Side-chain changes in a minibinder against a bacterial thioredoxin-dependent peroxiredoxin

Target, a bacterial thioredoxin-dependent peroxiredoxin: MKIIRKEIMNLEIGMTAPNFSLKNNLGKLRNNKNYLGYKLVLYFYPKDNTPGCTKESCRFRDLNSELKKLNCNILGISADDKDSHLNFINDFNLNFELLSDPDYKISKDYGTFFVSEEFGNSINRSTFLIDENGVIINIWRDIKNPDSHPDDVLNFLNSL

Starting binder: MSVGETLRRFFRRARTREQLLRLARLLRAYFGDRFEKYIKEVEKTSSRRGLRRIKREMRREVRTNPEVQRRVRRLDRAQRRARQ

Predicted structure:
């Protein structure tokens, strides 16, 4: 049974994306200001080096050149630490940064955190498309097909 | 929810200055800088009558501009594909 706390954050398209300030895979601090002037694909995933998360991240890697042509950066968030992120990047030659949210503070602000009876503290696979001004312009929640989801994101961006 | 349905919901519900500002910013993001003028107008307006006027103008432009209508349909197709 999934337990989702309704009152933590109910983000909608048109809202300003909640602020984040998290360390990347090299320990360098990244926040919202680093991405002003660019579109941002901010995706939340459960855990490094798992089959679904690997498929999702590798497909984002493969599409990254097309996203950059659309003035769009990719940024992944999970609760894994910087060393796990660095290994994940190196193992699969990922070409974008991963941020560490070990306390789930940012995941809670984005409404992606839940407590699973089977797995405990968990992240619901989700993606937020944020425009050049920090406005959320699309949200994908409860993503069932991580291997094709990045194509859906690119298709939406190409439709703008 | 489709982009078209999302926009209809925003237009139906938006009443306060902040709600209209959120709507105008979303319209700019989807349909371009032509909607920047509505952001500026909402920022300058505090009266309920003025806000209702701006809302009607935004709705009219969305409904009557063929380029905006084509982009709504294009975005809706992209979202339906994502749900398959």
């Amino acid at each position: 049974m999934k337990i989702i706390r309704k009152e933590i954050m109910n983000l909608e398209i048109g809202m300003t994306a909640p602020n984040f300030s998290l360390k990347n895979n090299l320990g360098k601090l990244r926040n919202n200001k680093n991405y002003l002037g660019y579109k941002l694909v901010l995706y939340f995933y459960p855990k490094d080096n798992t089959p679904g998360c690997t498929k999702e991240s590798c497909r984002f890697r493969d599409l990254n050149s097309e996203l950059k042509k659309l003035n769009c950066n990719i940024l992944g968030i999970s609760a894994d630490d910087k060393d796990s992120h660095l290994n994940f990047i190196n193992d699969f030659n990922l070409n974008f940064e991963l941020l560490s949210d070990p306390d789930y503070k940012i995941s809670k602000d984005y409404g992606t955190f839940f407590v699973s009876e089977e797995f405990g503290n968990s992240i619901n696979r989700s993606t937020f498309l944020i425009d050049e001004n920090g406005v959320i312009i699309n949200i994908w929640r409860d993503i069932k097909n991580p291997d094709s989801h990045p194509d859906d994101v690119l298709n939406f961006l190409n439709s703008l | 929810m489709s982009v078209g349905e999302t926009l209809r919901r925003f237009f139906r519900r938006a009443r306060t200055r902040e709600q209209l500002l959120r709507l105008a910013r979303l319209l700019r993001a989807y349909f371009g800088d032509r909607f920047e003028k509505y952001i500026k107008e909402v920022e300058k307006t505090s009266s309920r009558r003025g806000l209702r006027r701006i809302k009607r103008e935004m709705r009219r432009e969305v409904r009557t501009n063929p380029e905006v209508q084509r982009r709504v349909r294009r975005l809706d197709r992209a979202q339906r594909r994502a749900r398959q």

Every structure and binding outcome described here was predicted by computer, not measured.

1. L26Y+R71I+A78Q scored far below the starting design, the first baseline. Binder L26 had rested against target I13, G14 and I137, while binder R71 hydrogen-bonded to the backbone of target L160. The candidate had no reliable bound pose. Tyrosine may have crowded the nonpolar patch, but its effect could not be separated from the other changes.

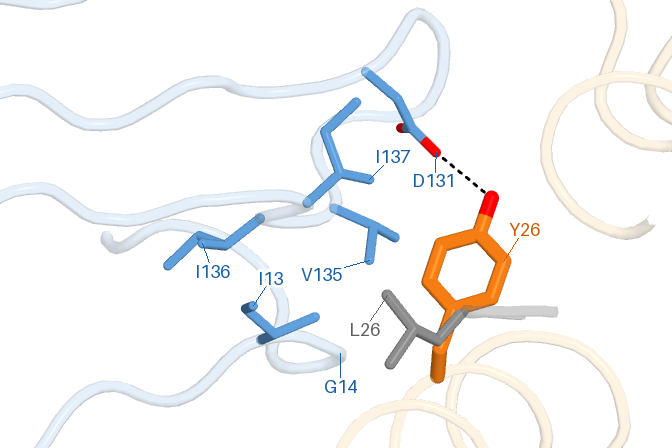
L26Y is shown near target I13, G14 and I137, with the old side chain gray, the new one orange and target residues blue. In every panel, a dashed line is a polar contact in that particular model; some don't hold up in repeat predictions, and the text doesn't count them.

2. L26S+A82N+Q84F was expected to be a much weaker binder than the baseline. It could not be placed on the target with confidence. Small, polar serine probably could not cover the target isoleucines as leucine had. Binder A82 had also packed against target D152, whereas binder Q84 had made no lasting contact.

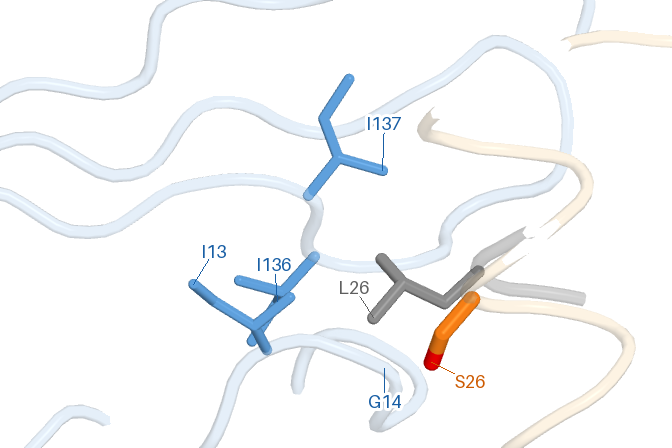
L26S is shown beside target I13, G14 and I137.

3. With S2Q+R22A+A82R, the modelled interaction got much weaker. No dependable pose emerged. Alanine removed the long side chain that had lain against target G14 and M15. Arginine at binder position 82 might have paired with acidic target D152, but any such benefit was insufficient.

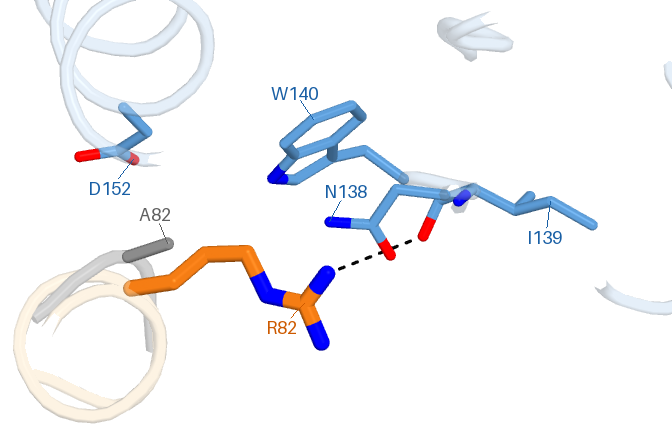
A82R is shown near target N138, W140 and D152.

4. Y30V+Q79S+Q84T was predicted to destabilize the complex greatly. Binder Y30 had packed against target I137 and L160 and hydrogen-bonded to the I137 backbone, while binder Q79 had bonded to target N138 and touched F156. The new pose was uncertain, but valine lacks both the reach and the hydroxyl of tyrosine, a plausible reason for the loss.

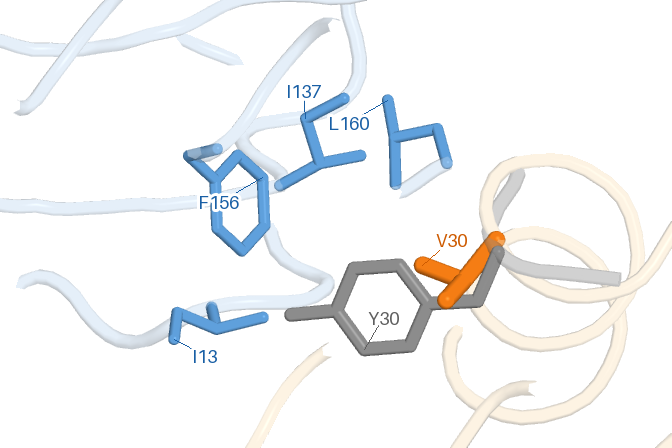
Y30V is shown among target I137, F156 and L160.

5. V3A+R28H+A78G scored below the baseline. Binder positions 3 and 78 both stopped grazing target F156, and binder A29 lost its packing against target D131. Binder H28 brushed target N133 as arginine had. Thinner coverage of F156 may have contributed, as may the flexibility glycine brings to a helix.

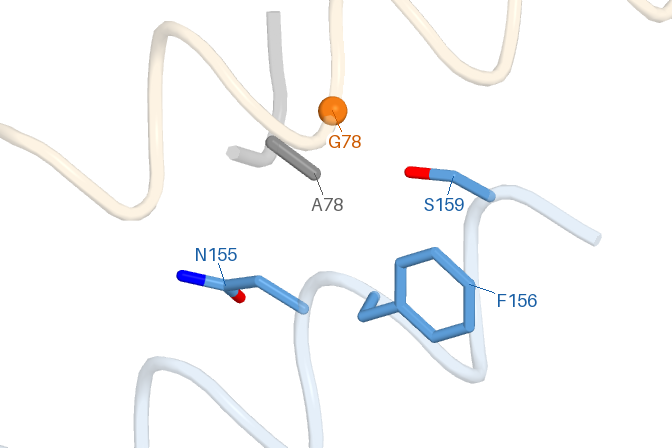
A78G is shown beside target N155, F156 and S159.

6. L75I scored above the baseline and replaced it. Both side chains, on binder helix 5, packed against target F156, S159 and L160, so the contacts did not explain the gain. Since this change came alone, it deserved the credit. Isoleucine branches closer to the backbone and perhaps fitted this largely nonpolar surface more snugly.

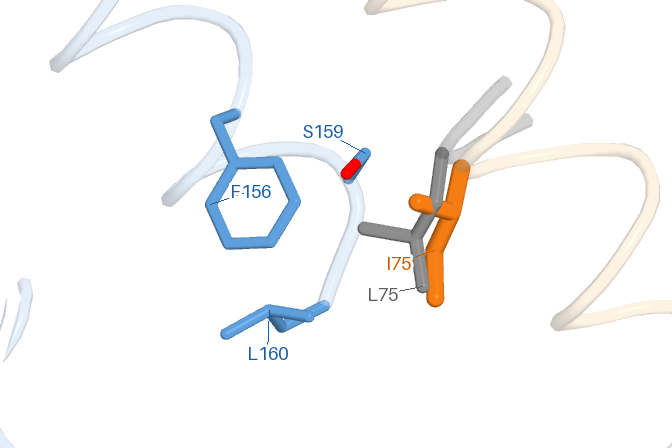
L75I is shown with target F156, S159 and L160.

7. R22K+R71Q+A78V made the modelled interaction much weaker. In the baseline, binder R22 lay against target G14 and M15, while binder R71 and A78 only skimmed the target's C-terminal end. No trustworthy pose remained to reveal the cause, but keeping a positive charge at position 22 did not protect this combination.

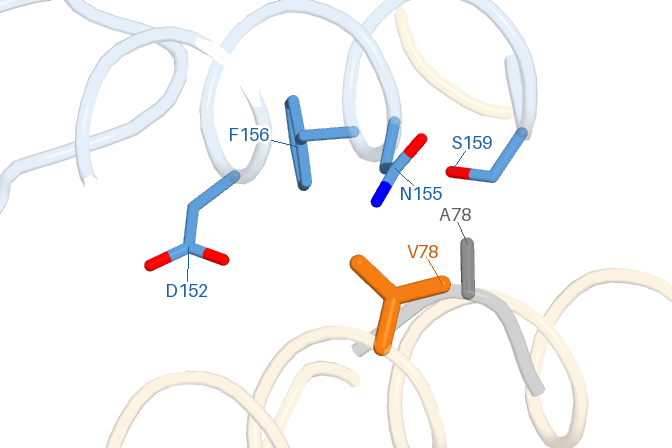
A78V is shown near target N155, F156 and S159.

8. T6V+R22E+A78P was predicted to destabilize the complex severely. Its placement on the target was unresolved. Glutamate reversed the charge facing target G14 and M15, and proline, which cannot donate a backbone hydrogen bond, may have distorted binder helix 5 beside target N155 and S159.

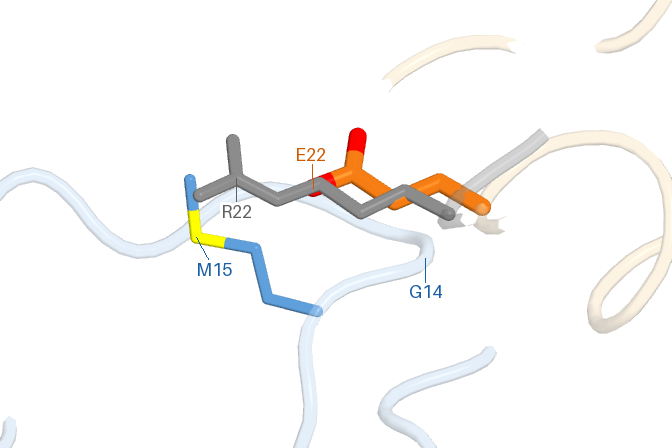
R22E is shown beside target G14 and M15.

9. F10L+R22N+A82G was expected to be a stronger binder and became the baseline. Where arginine had only packed, binder N22 hydrogen-bonded to target T16 and the G14 backbone and touched V135. Its short amide seemed well suited to these polar groups. Binder L10 and G82 made lighter contact than their predecessors, but binder R9 gained a salt bridge with target E12, and binder T6 and R25 settled against target I13 and N133, respectively. The gain could not be assigned to any single change.

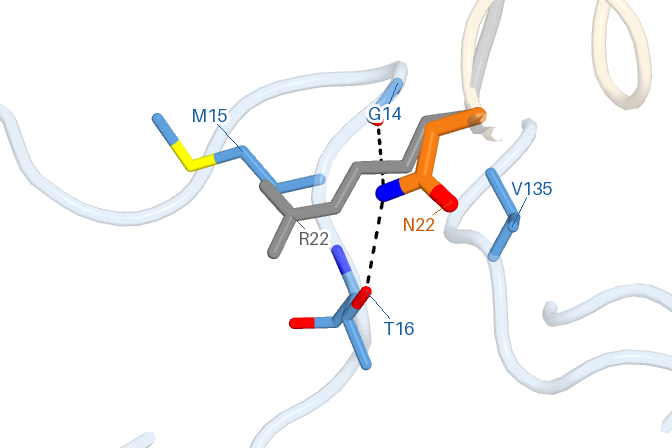
R22N is shown with target G14, T16 and V135.

10. With I39V+V72L+Q79Y, the modelled interaction got stronger, and all three changes were carried forward. Binder Y79 gave up glutamine's hydrogen bond to target N138 and packed against both N138 and F156, as suits a broad aromatic ring. Binder R83 now bonded to N138, binder R71 to the target L160 backbone, and binder A78 packed against F156. Binder positions 39 and 72 had no steady target contact, though they may have helped indirectly.

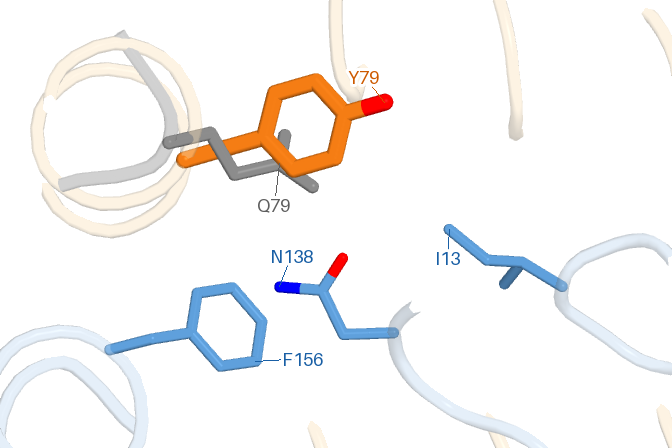
Q79Y is shown near target N138 and F156.

11. L26M scored far below the baseline. Methionine met target I13 and I137 just as leucine had, so the contacts offered no explanation. This isolated change suggested that the site favored leucine's compact, branched shape over a flexible chain of similar hydrophobicity.

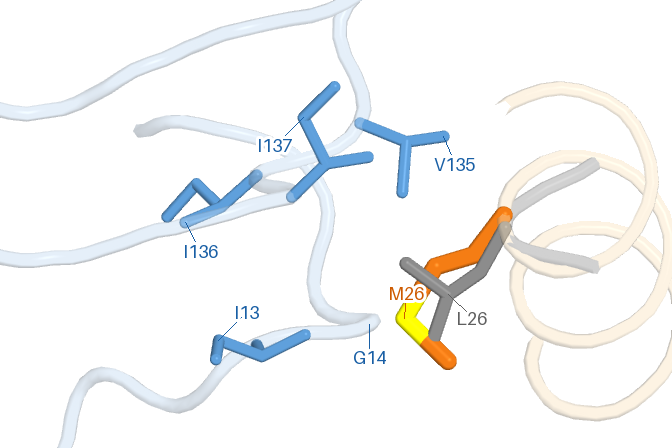
L26M is shown with target I13, G14 and I137.

12. N22A+E41K+Y79A was expected to be a far weaker binder. Binder A22 merely brushed target G14, without asparagine's hydrogen bonds, and binder A79 kept target F156 but lost N138. Binder position 41 still had no steady contact. Binder R25 and R28 also lost their contacts with target N133, and binder A29 with target I137, suggesting that the shorter side chains loosened the hold of helix 2.

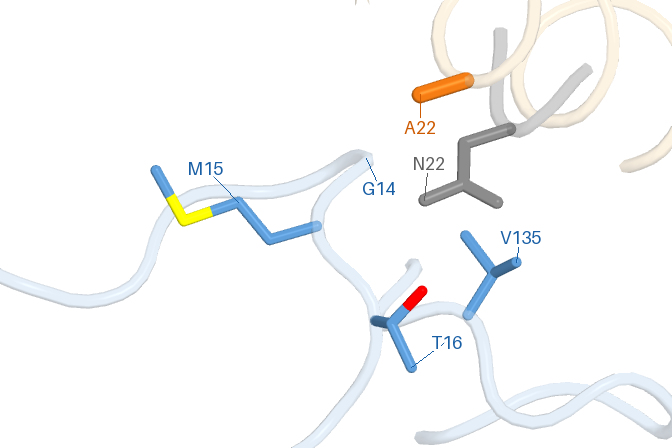
N22A is shown near target G14, T16 and V135.

13. T6I+L10V+R83Q was predicted to stabilize the complex and became the baseline. Binder I6 packed against target I13 as threonine had, plausibly a better nonpolar match, while binder position 10 still only grazed it. Binder Q83 kept arginine's hydrogen bond to the target I139 backbone but lost the contacts with N138 and W140. Meanwhile, the backbone of binder G82 gained a hydrogen bond to W140, and binder A78 packed against target N155. Which change mattered most remained unclear.

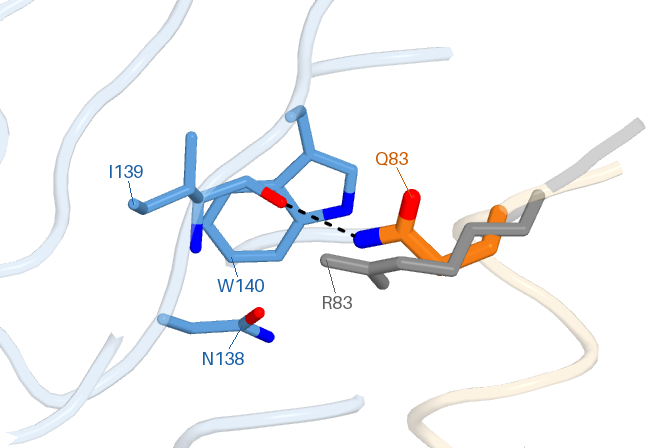
R83Q is shown beside target N138, I139 and W140.

14. V10L+L26F+A29R left the modelled interaction much weaker. Binder L10 and F26 both gained packing against target G14, yet binder N22 lost its hydrogen bond to that residue and its contact with target V135. Binder R29 formed a salt bridge with target E132 but also sat near the like charge of target K39. Repulsion and added bulk may have outweighed the new contacts.

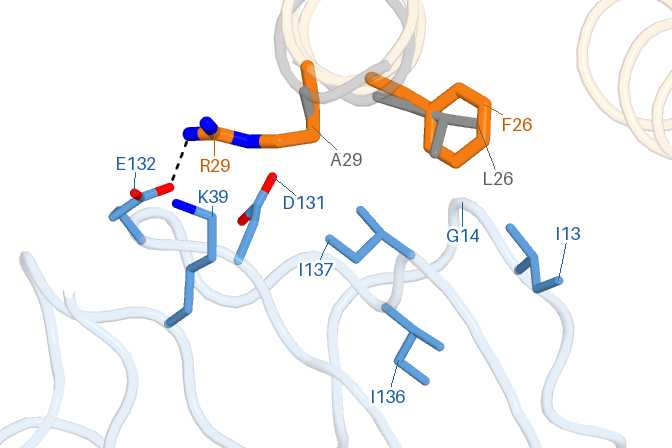
A29R and L26F are shown with target I13, K39, E132 and I137.

15. R25L+R81K+G82P scored far below the baseline. The binder shifted, and its position 25 left target N133 and V135 for N64 and N95. Binder positions 81 and 82 lost touch with the target, including the backbone bond to W140, and binder N22 and R74 lost their bonds to target G14 and L160, respectively. Proline may have disturbed the end of the helix, or leucine may have favored another surface.

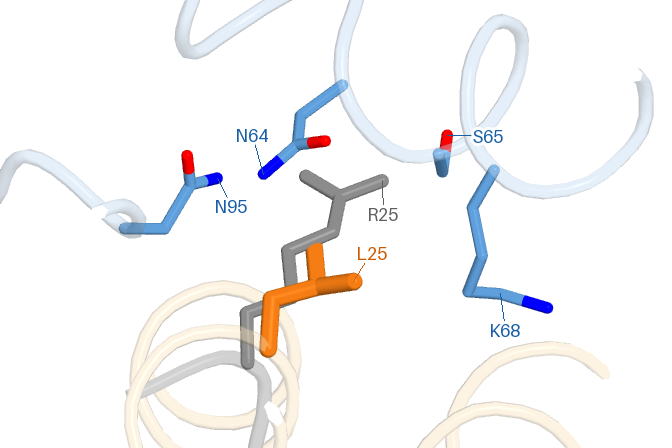
R25L is shown near target N64, S65, K68 and N95.

The best design was candidate 13, which scored far above the start. It accumulated L75I, F10L+R22N+A82G, I39V+V72L+Q79Y and T6I+L10V+R83Q.

Final binder: MSVGEILRRVFRRARTREQLLNLARLLRAYFGDRFEKYVKEVEKTSSRRGLRRIKREMRREVRTNPEVQRRLRRIDRAYRRGQQ

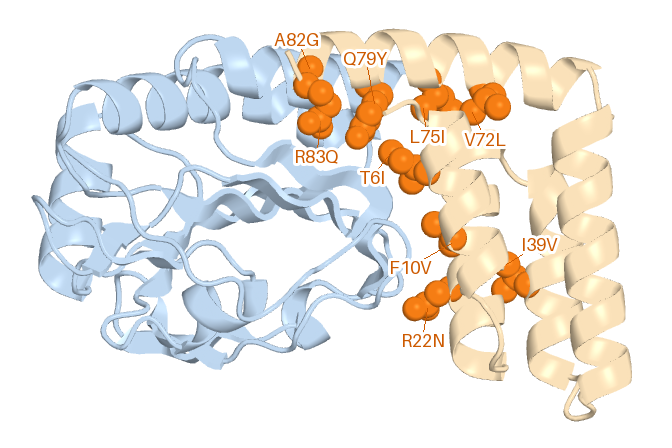
The final complex is shown with the target pale blue, the binder pale orange and side chains that differ from the start as orange spheres.

For this target, the predictions favored closely fitted nonpolar packing edged with hydrogen bonds. On binder helix 2, that meant leucine at 26 against target I13 and I137, a small alanine at 29, and tyrosine at 30 for both packing and a bond to the I137 backbone. On helix 5, it meant isoleucine at 75, alanine at 78 and an aromatic ring at 79 around target F156. Binder I6 also covered target I13.

At the edges, the favored binder groups were a short amide at 22 for target G14 and T16, arginines at 25 and 28 near target N133, arginines at 71 and 74 for the target's C-terminal backbone, and G82 and Q83 beside target W140 and I139. The predictions argued against replacing L26, shrinking Y30, cutting N22 and Y79 to alanine, adding a bulky positive residue at 29, or putting proline in helix 5. Only positions 26 and 75 were changed alone, so the other preferences remained inferences from contacts and combined changes.